A binder at this site on a bacterial Bro-N domain-containing protein has to cover hydrophobic side chains from both helices and strands while accommodating the charged residues and exposed backbone around them. Burying a nonpolar surface is generally favorable, whereas burying a polar group without a partner is costly. The structures and binding effects described here were all computed, and none was measured.

The target sequence: MDTHLAVFEGKQIRKLMHHGEWWFSVTDICTVLTESPDGGAYWRKLKQRLLEEGSQVVTFCHGLKLEASDGKKYETDCANTEGVFRIIQSIP

The starting nanobody: QVQLVESGGGLVQAGGSLRLSCAASGFTYSILYRAWYRQAPGKEREWVAAIIEILNSTKYADSVKGRFTISRDNAKNTVYLQMNSLKPEDTAVYYCYVLLRGKYWGQGTQVTVSA

The two are predicted to dock like this:
Amino acid sequence: MDTHLAVFEGKQIRKLMHHGEWWFSVTDICTVLTESPDGGAYWRKLKQRLLEEGSQVVTFCHGLKLEASDGKKYETDCANTEGVFRIIQSIP
Amino acid sequence: QVQLVESGGGLVQAGGSLRLSCAASGFTYSILYRAWYRQAPGKEREWVAAIIEILNSTKYADSVKGRFTISRDNAKNTVYLQMNSLKPEDTAVYYCYVLLRGKYWGQGTQVTVSA
């Protein structure tokens, strides 16, 4: 329900509690870990590649409503801790 | 200027323990993802353990769960891999890895586990 932030040394990743575990914004993960100026664009490209390759990594992602900077909630691809590790390991 | 320097490898008998260290220097941004990989002769490099700072989370490969522990000392910008109950199949070159606006690898440290 409520959007929370994981914060470390000036970087932020949105998260929410969903079915008893934390789920994290995949686009925020991409923003903090890559050179991409646009984590959403980075994730769309990576997601497309993973789907084309038949990877099971995307099955760890679920669309969840997260609050954006404008105060509105938008459906955003999120992953639990296991999914985040798998996505990071898939970064080319 | 970015460097990852592993140390702590060596020869040990099965059942023994080793502690690997990876000191990072030259990074101008906070390191958010640190991992250990290993590569045995004739095999592909495989992931062993990782820590995601901002999630305060660790993960281990099934083959090392319960035996290996990844930890960190942020004041020293160093990540550790405590390896207990070592087996001959753990023999490999162990590499430190950082993902932060690029992929960075250490030089590797040899771990040899004798029967």
């Amino acid at each position: 329900m409520d959007t929370h932030l994981a914060v470390f040394e000036g970087k932020q990743i949105r998260k929410l509690m969903h079915h008893g575990e934390w789920w994290f914004s995949v686009t925020d993960i991409c923003t903090v870990l890559t050179e991409s100026p646009d984590g959403g664009a980075y994730w769309r490209k990576l997601k497309q590649r993973l789907l084309e390759e038949g990877s099971q990594v995307v099955t760890f992602c679920h669309g969840l409503k997260l609050e954006a900077s404008d105060g509105k909630k938008y459906e955003t691809d999120c992953a639990n801790t296991e999914g985040v590790f798998r996505i990071i390991q898939s970064i080319p | 200027q970015v460097q990852l320097v592993e140390s702590g490898g060596g020869l040990v008998q099965a059942g023994g323990s080793l502690r690997l260290s990876c000191a990072a220097s030259g990074f101008t941004y906070s390191i958010l993802y640190r991992a250990w990989y290993r590569q045995a002769p004739g095999k592909e490099r495989e992931w062993v353990a990782a820590i995601i700072e901002i999630l305060n989370s660790t993960k281990y490969a099934d083959s090392v769960k319960g035996r290996f522990t990844i930890s960190r000392d942020n004041a020293k910008n160093t990540v550790y891999l405590q390896m207990n109950s070592l087996k001959p199949e753990d023999t490999a070159v162990y590499y430190c890895y950082v993902l932060l606006r690029g992929k960075y690898w250490g030089q590797g440290t040899q771990v040899t586990v004798s029967a």

Numbering runs sequentially along each chain, without an antibody scheme. Every edit was to the nanobody, and each variant was built on and compared with the reference, the best design up to that point.

Ile54Asn+Leu55Arg changed two CDR2 residues. Ile54 had lain across target Ala6, Val7, Phe8, Lys11, Gln12 and Ile13, and Leu55 against target Phe24 and Val84. Predicted binding was greatly diminished. The variant could not be placed reliably, perhaps because two polar side chains now faced a largely hydrophobic patch.

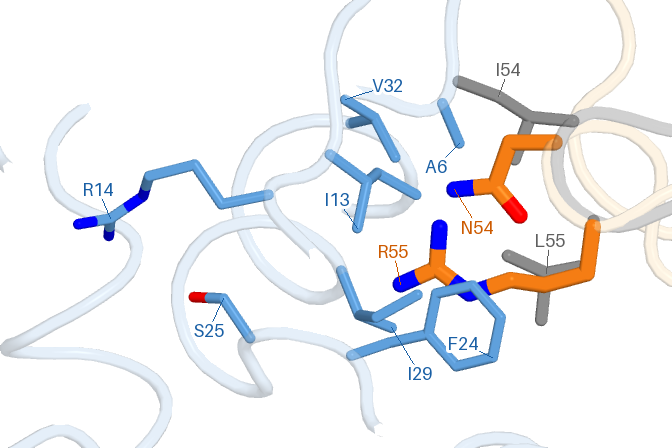
Ile54Asn+Leu55Arg laid onto the earlier pose near target Ile13 and Phe24, with old side chains gray, new ones orange and target residues blue. Each close-up shows one of several predicted models, with close polar atoms joined by dashes; the description keeps to bonds found in a majority of the models.

Ser30Asp+Leu99Arg replaced a CDR1 serine that touched target Phe8 and hydrogen-bonded to Glu9, and a CDR3 leucine resting on target Leu33 and Ile91. In the prediction, this looked like a long step backward. Asp30 kept only Phe8, while Arg99 traded its packing for a hydrogen bond to the target's Leu33 backbone. Either an acid near target Glu9 or a charge among hydrophobic residues could have been responsible.

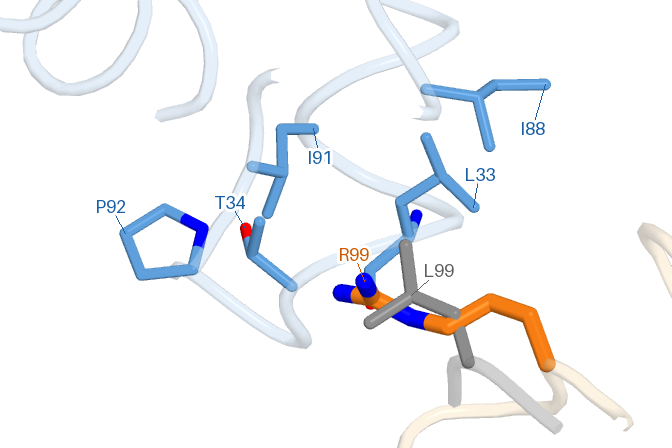
Leu99Arg near target Leu33 and Ile91.

Leu99Phe changed that leucine alone, at its contact with target Leu33 and Ile91. The edit was classed as reducing predicted affinity. Phe99 kept Ile91 but lost Leu33, suggesting that a flat ring fitted less well than a branched aliphatic chain.

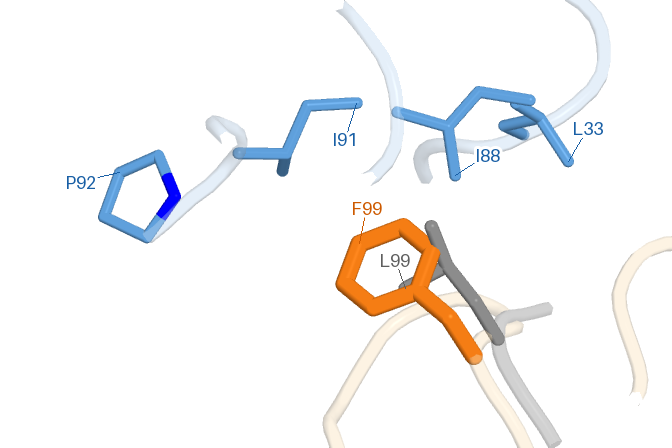
Leu99Phe beside target Leu33, Ile88 and Ile91.

Tyr33Glu+Ala50Leu altered CDR1 Tyr33, which covered target Phe85 and Ile88, and CDR2 Ala50, which also met Phe85. Modelled binding came out far weaker than for the reference. No dependable pose emerged. A charge on this hydrophobic helix face, crowding at position 50, or both might explain it.

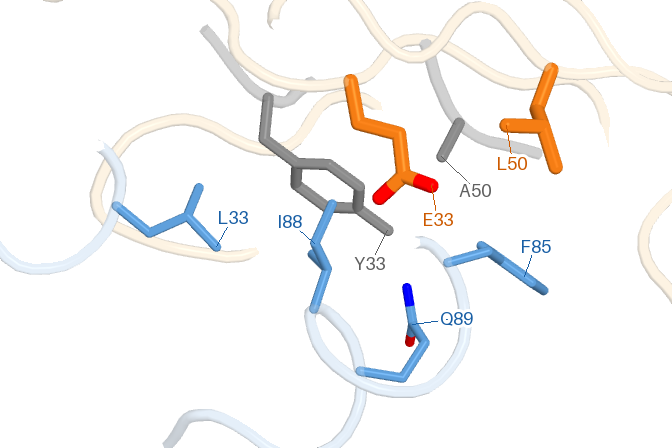
Tyr33Glu+Ala50Leu by target Phe85, Ile88 and Gln89.

Ile54Thr shortened the side chain spanning the target's strands from Ala6 to Ile13. It left the nanobody a weaker predicted binder. Thr54 only grazed target Phe8, and the binder's Glu53 lost that ring too. Threonine retains isoleucine's branching, so the lost nonpolar bulk and added hydroxyl probably mattered.

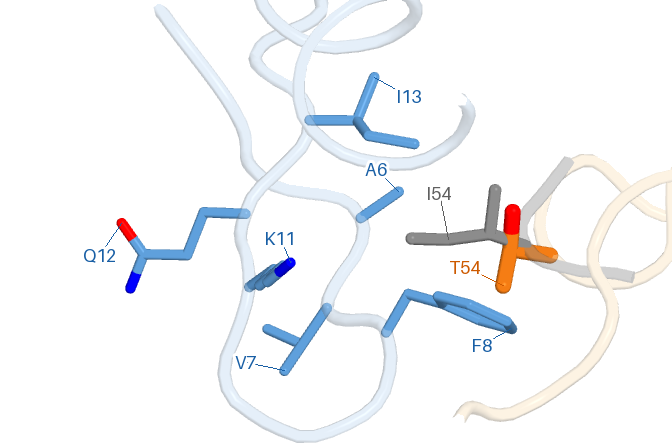
Ile54Thr against target Ala6, Phe8 and Ile13.

Leu55Lys+Leu99Val replaced the leucine on target Phe24 and Val84 and the one on target Leu33 and Ile91. Computed binding fell sharply. With no trustworthy pose, the cause stayed uncertain, although lysine brought charge to one hydrophobic contact and valine offered less reach at the other.

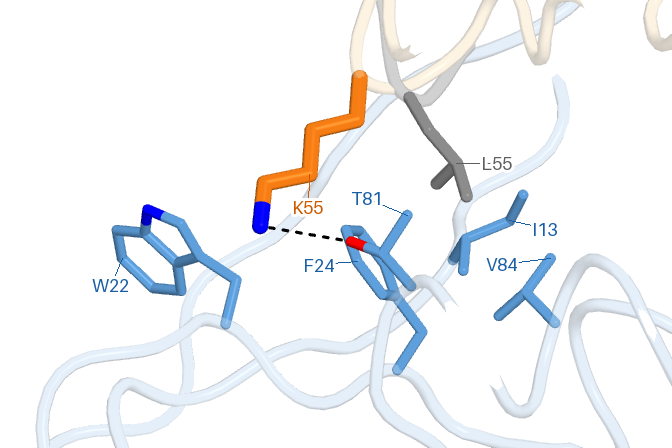
Leu55Lys near target Phe24 and Val84.

Leu99Tyr+Lys103Val paired another change at the Leu33 and Ile91 contact on the target with removal of a CDR3 lysine that hydrogen-bonded to the backbone of target Ile91 and Pro92. The model made this look like a major setback. Tyr99 kept both of leucine's partners, but Val103 merely brushed Pro92. Losing the lysine's hydrogen bonds was a plausible cost, though the tyrosine may have contributed.

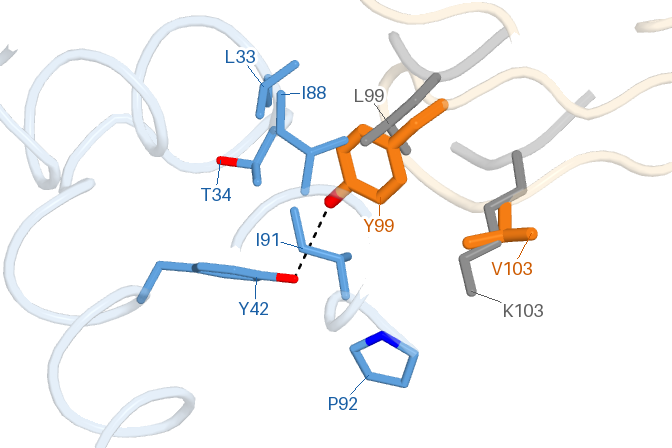
Leu99Tyr+Lys103Val around target Leu33, Ile91 and Pro92.

Ala50Ile+Ile52Asn changed two CDR2 residues on target Phe85, with Ile52 also reaching Ile88. The pair was classed as strongly reducing predicted affinity. Ile50 added target Gln89, Asn52 lost Ile88, and the binder's Leu32 came away from target Val32 and Leu33. Redistributing bulk and polarity over the helix may have unsettled the neighboring loop.

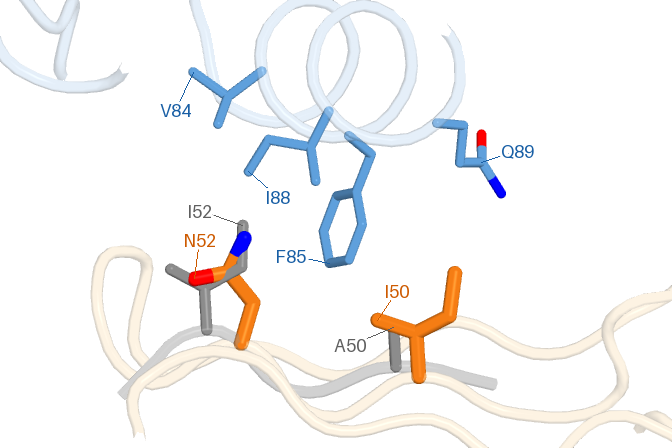
Ala50Ile+Ile52Asn over target Phe85, Ile88 and Gln89.

Tyr33Glu+Leu99Asn replaced the tyrosine on target Phe85 and Ile88 and the leucine on target Leu33 and Ile91. Predicted binding came out weaker than for the reference. The pose shifted: Glu33 kept Ile88 and hydrogen-bonded to target Gln89, while Asn99 scarcely reached Ile88. The new bond apparently did not repay the lost hydrophobic cover.

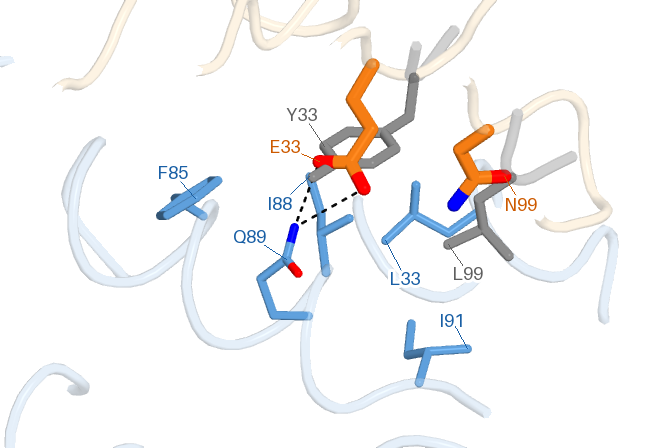
Tyr33Glu+Leu99Asn among target Phe85, Ile88, Gln89 and Ile91.

Glu53Ser+Arg101Gly trimmed a CDR2 glutamate on target Phe8 and a CDR3 arginine that leaned on target Glu35 and made a backbone-to-backbone hydrogen bond with target Leu33. This left the nanobody a stronger predicted binder, and the variant became the reference. Ser53 still touched Phe8, and Gly101 kept the backbone bond, which needs no side chain. The binder's Ser30 gained a bond to the backbone of target Glu9. Shedding long, charged side chains may have eased the fit, but neither edit was tested alone.

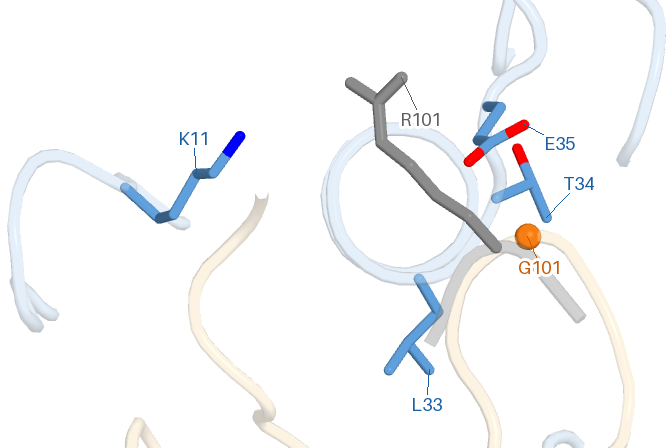
Arg101Gly beside target Leu33, Thr34 and Glu35.

Leu55Arg+Gly101Ser changed the leucine on target Phe24 and Val84 and the glycine bonded to the target's Leu33 backbone. Predicted binding was severely diminished. As with both earlier variants carrying a positive charge at position 55, no reliable pose was found. That cast suspicion on the charge, although it always came with another edit.

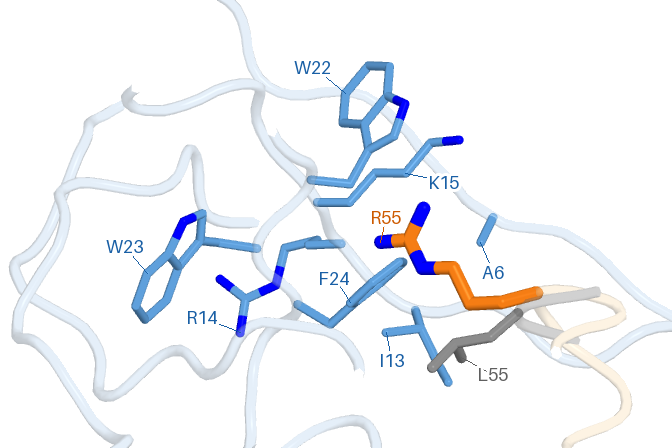
Leu55Arg laid onto the earlier pose near target Ile13 and Phe24.

Tyr29Ser replaced a CDR1 ring that by now rested against target Glu35. It looked like an improvement in the model and was carried forward. Ser29 hydrogen-bonded to Glu35, suggesting that this acidic edge was better served by a compact hydrogen-bond donor than by aromatic packing.

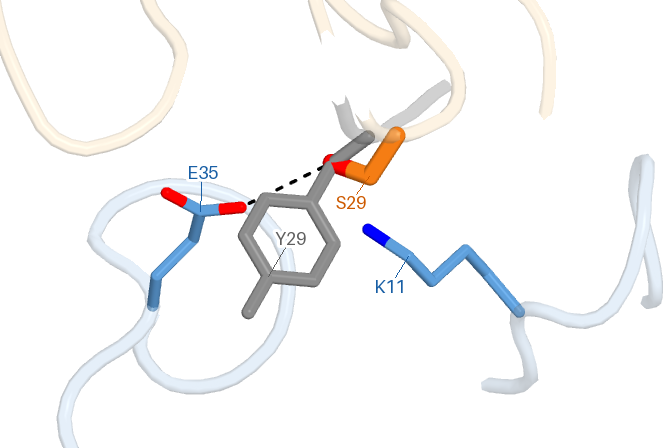
Tyr29Ser near target Lys11 and Glu35.

Ile52Val+Leu99Phe altered the isoleucine on target Phe85 and Ile88 and the leucine then touching target Ile91. The variant was classed as lowering predicted affinity. Val52 lost Ile88, while Phe99 reached target Leu33, Thr34 and Ile91. Broader contact by the ring was not enough, and either its shape or the shorter valine could have been the cost.

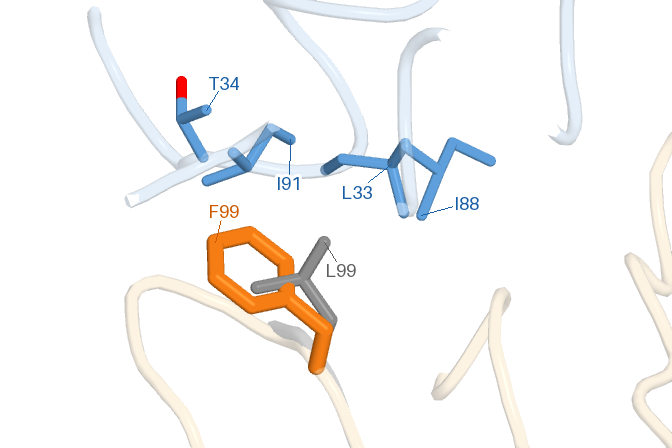
Leu99Phe among target Leu33, Thr34 and Ile91.

Ser29Pro replaced the serine hydrogen-bonded to target Glu35. Computed binding came out weaker than for the reference. Pro29 only skimmed target Phe8 and Glu9, and the binder's Ser30 rearranged its contacts. Proline cannot donate a hydrogen bond and restricts the backbone, so smallness alone seemed insufficient here.

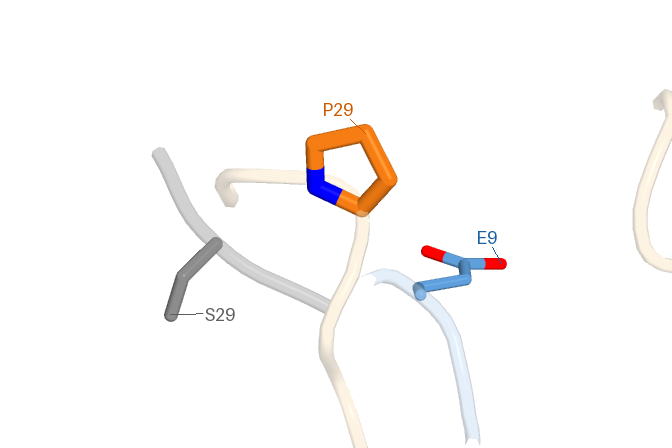
Ser29Pro near target Glu9, with the old binder laid onto the new pose.

Ile54Phe+Lys103Leu changed the isoleucine on the target's strands and the lysine bonded to the backbone of target Ile91. The pair left a much weaker predicted binder. Phe54 met target Phe8, Ile13 and Ile29 but lost the other strand contacts, and Leu103 touched target Pro92 without a hydrogen bond. Both replacements were hydrophobic, so a mismatch in shape or the missing bond was the likely problem.

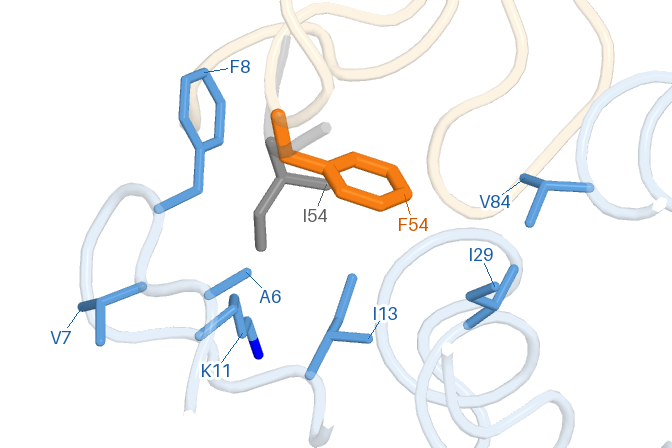
Ile54Phe beside target Phe8, Ile13 and Ile29.

Leu32Val+Leu100Gln replaced a CDR1 leucine on target Phe8, Lys11 and Val32 and a CDR3 leucine against target Glu35. Predicted binding was enhanced, making this the new reference. The binder's Val32 exchanged target Phe8 for Leu33, and Gln100 hydrogen-bonded to target Glu35 and the backbone of target Val32. An amide plausibly suited this polar edge better than leucine, though the valine may have shared the credit.

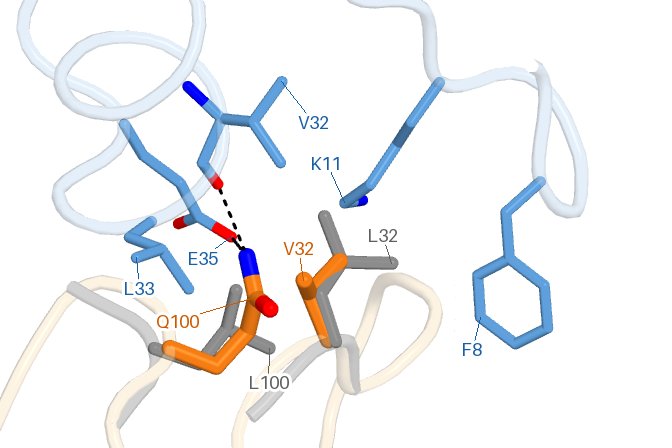
Leu32Val+Leu100Gln around target Lys11, Val32, Leu33 and Glu35.

Ser30Gly removed a side chain from a residue that touched target Phe8 and Glu9 and bonded to target Lys11 through both hydroxyl and backbone. In the prediction it looked like a wash, and the reference stayed. Gly30 kept only the backbone bond, implying that the side chain added little overall.

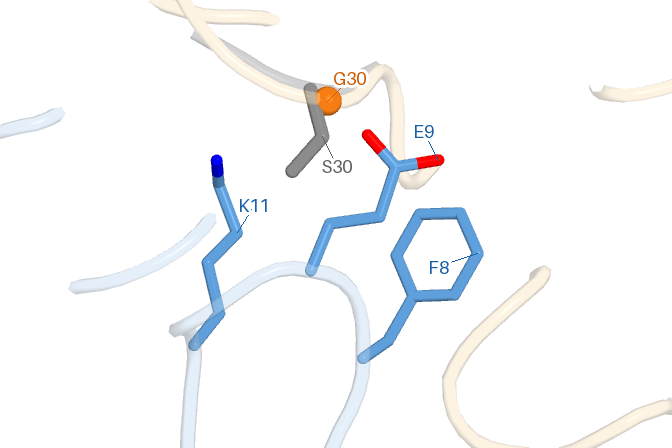
Ser30Gly by target Phe8, Glu9 and Lys11.

Ser30Arg+Ile54Lys changed the same serine, at target Phe8, Glu9 and Lys11, along with the isoleucine on the strands. The classification was a large loss of predicted affinity. Arg30 hardly met Phe8, Lys54 touched target Phe8, Ile13 and Val32, and several binder contacts with Lys11 vanished. Repulsion from that lysine and burial of a charge were both plausible causes.

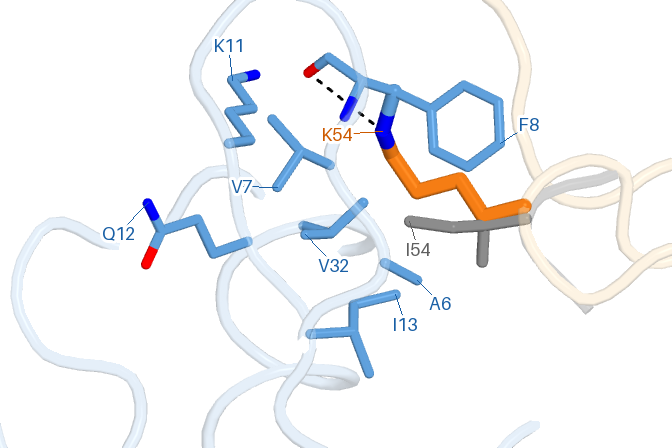
Ile54Lys among target Phe8, Lys11, Ile13 and Val32.

Ile54Glu+Gly101Ile replaced the strand-covering isoleucine and the glycine bonded to target Leu33. Modelled binding came out far weaker than for the reference. Glu54 retained only target Phe8, while Ile101 lost the backbone bond and made only glancing contacts. An acid probably suited the strand patch poorly, and a branched side chain may have hindered CDR3's approach.

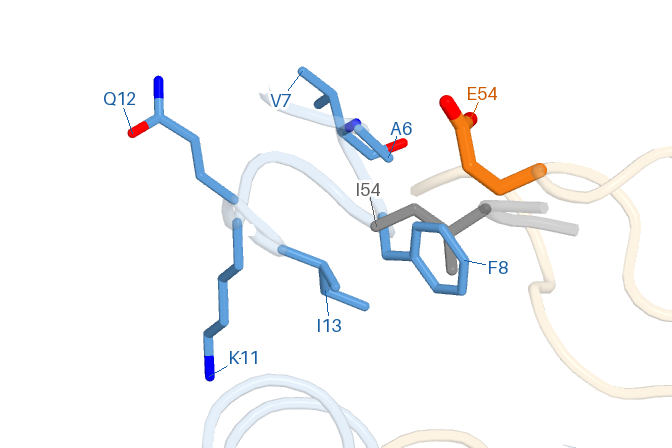
Ile54Glu against target Ala6, Phe8 and Ile13.

The best design overall carried Tyr29Ser+Leu32Val+Glu53Ser+Leu100Gln+Arg101Gly. It was predicted to bind far better than the start, with a confidently modelled interface.

Its sequence: QVQLVESGGGLVQAGGSLRLSCAASGFTSSIVYRAWYRQAPGKEREWVAAIISILNSTKYADSVKGRFTISRDNAKNTVYLQMNSLKPEDTAVYYCYVLQGGKYWGQGTQVTVSA

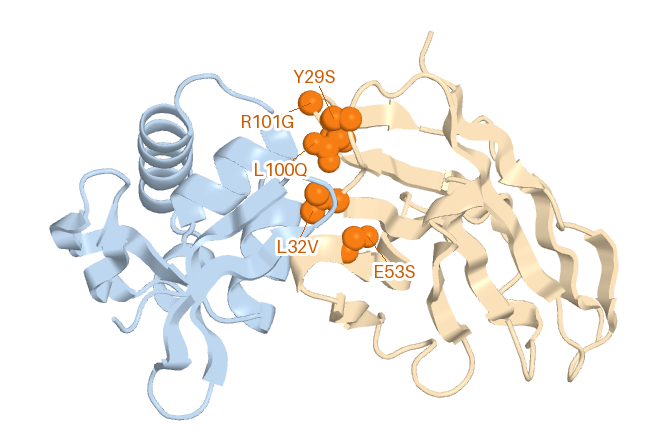
The final complex, with the target pale blue, the nanobody pale orange and the side chains that differ from the start as orange spheres.

The predictions favored a closely fitted hydrophobic center. The binder's Ile54 covered the strands around target Phe8 and Ile13, and its Leu99 met target Leu33 and Ile91. Each of these branched aliphatic residues was supported by a single-edit comparison. Evidence from paired edits also favored Leu55 on target Phe24 and Val84, and Tyr33, Ile52 and the small Ala50 over the helix bearing target Phe85 and Ile88.

At the edge, the predictions favored neutral hydrogen bonders facing target Glu35: serine at binder position 29 and, less certainly, glutamine at 100, which arrived with valine at 32. Small residues worked at 30, 53 and 101, with backbone hydrogen bonds at 30 and 101. The binder's Lys103 seemed worth keeping for its bond to the target backbone, while its Lys59 formed a salt bridge with target Glu82 but was never varied. The changes to avoid, on these predictions, were charged or polar groups in the hydrophobic center, aromatic rings at 54 or 99, and proline at 29.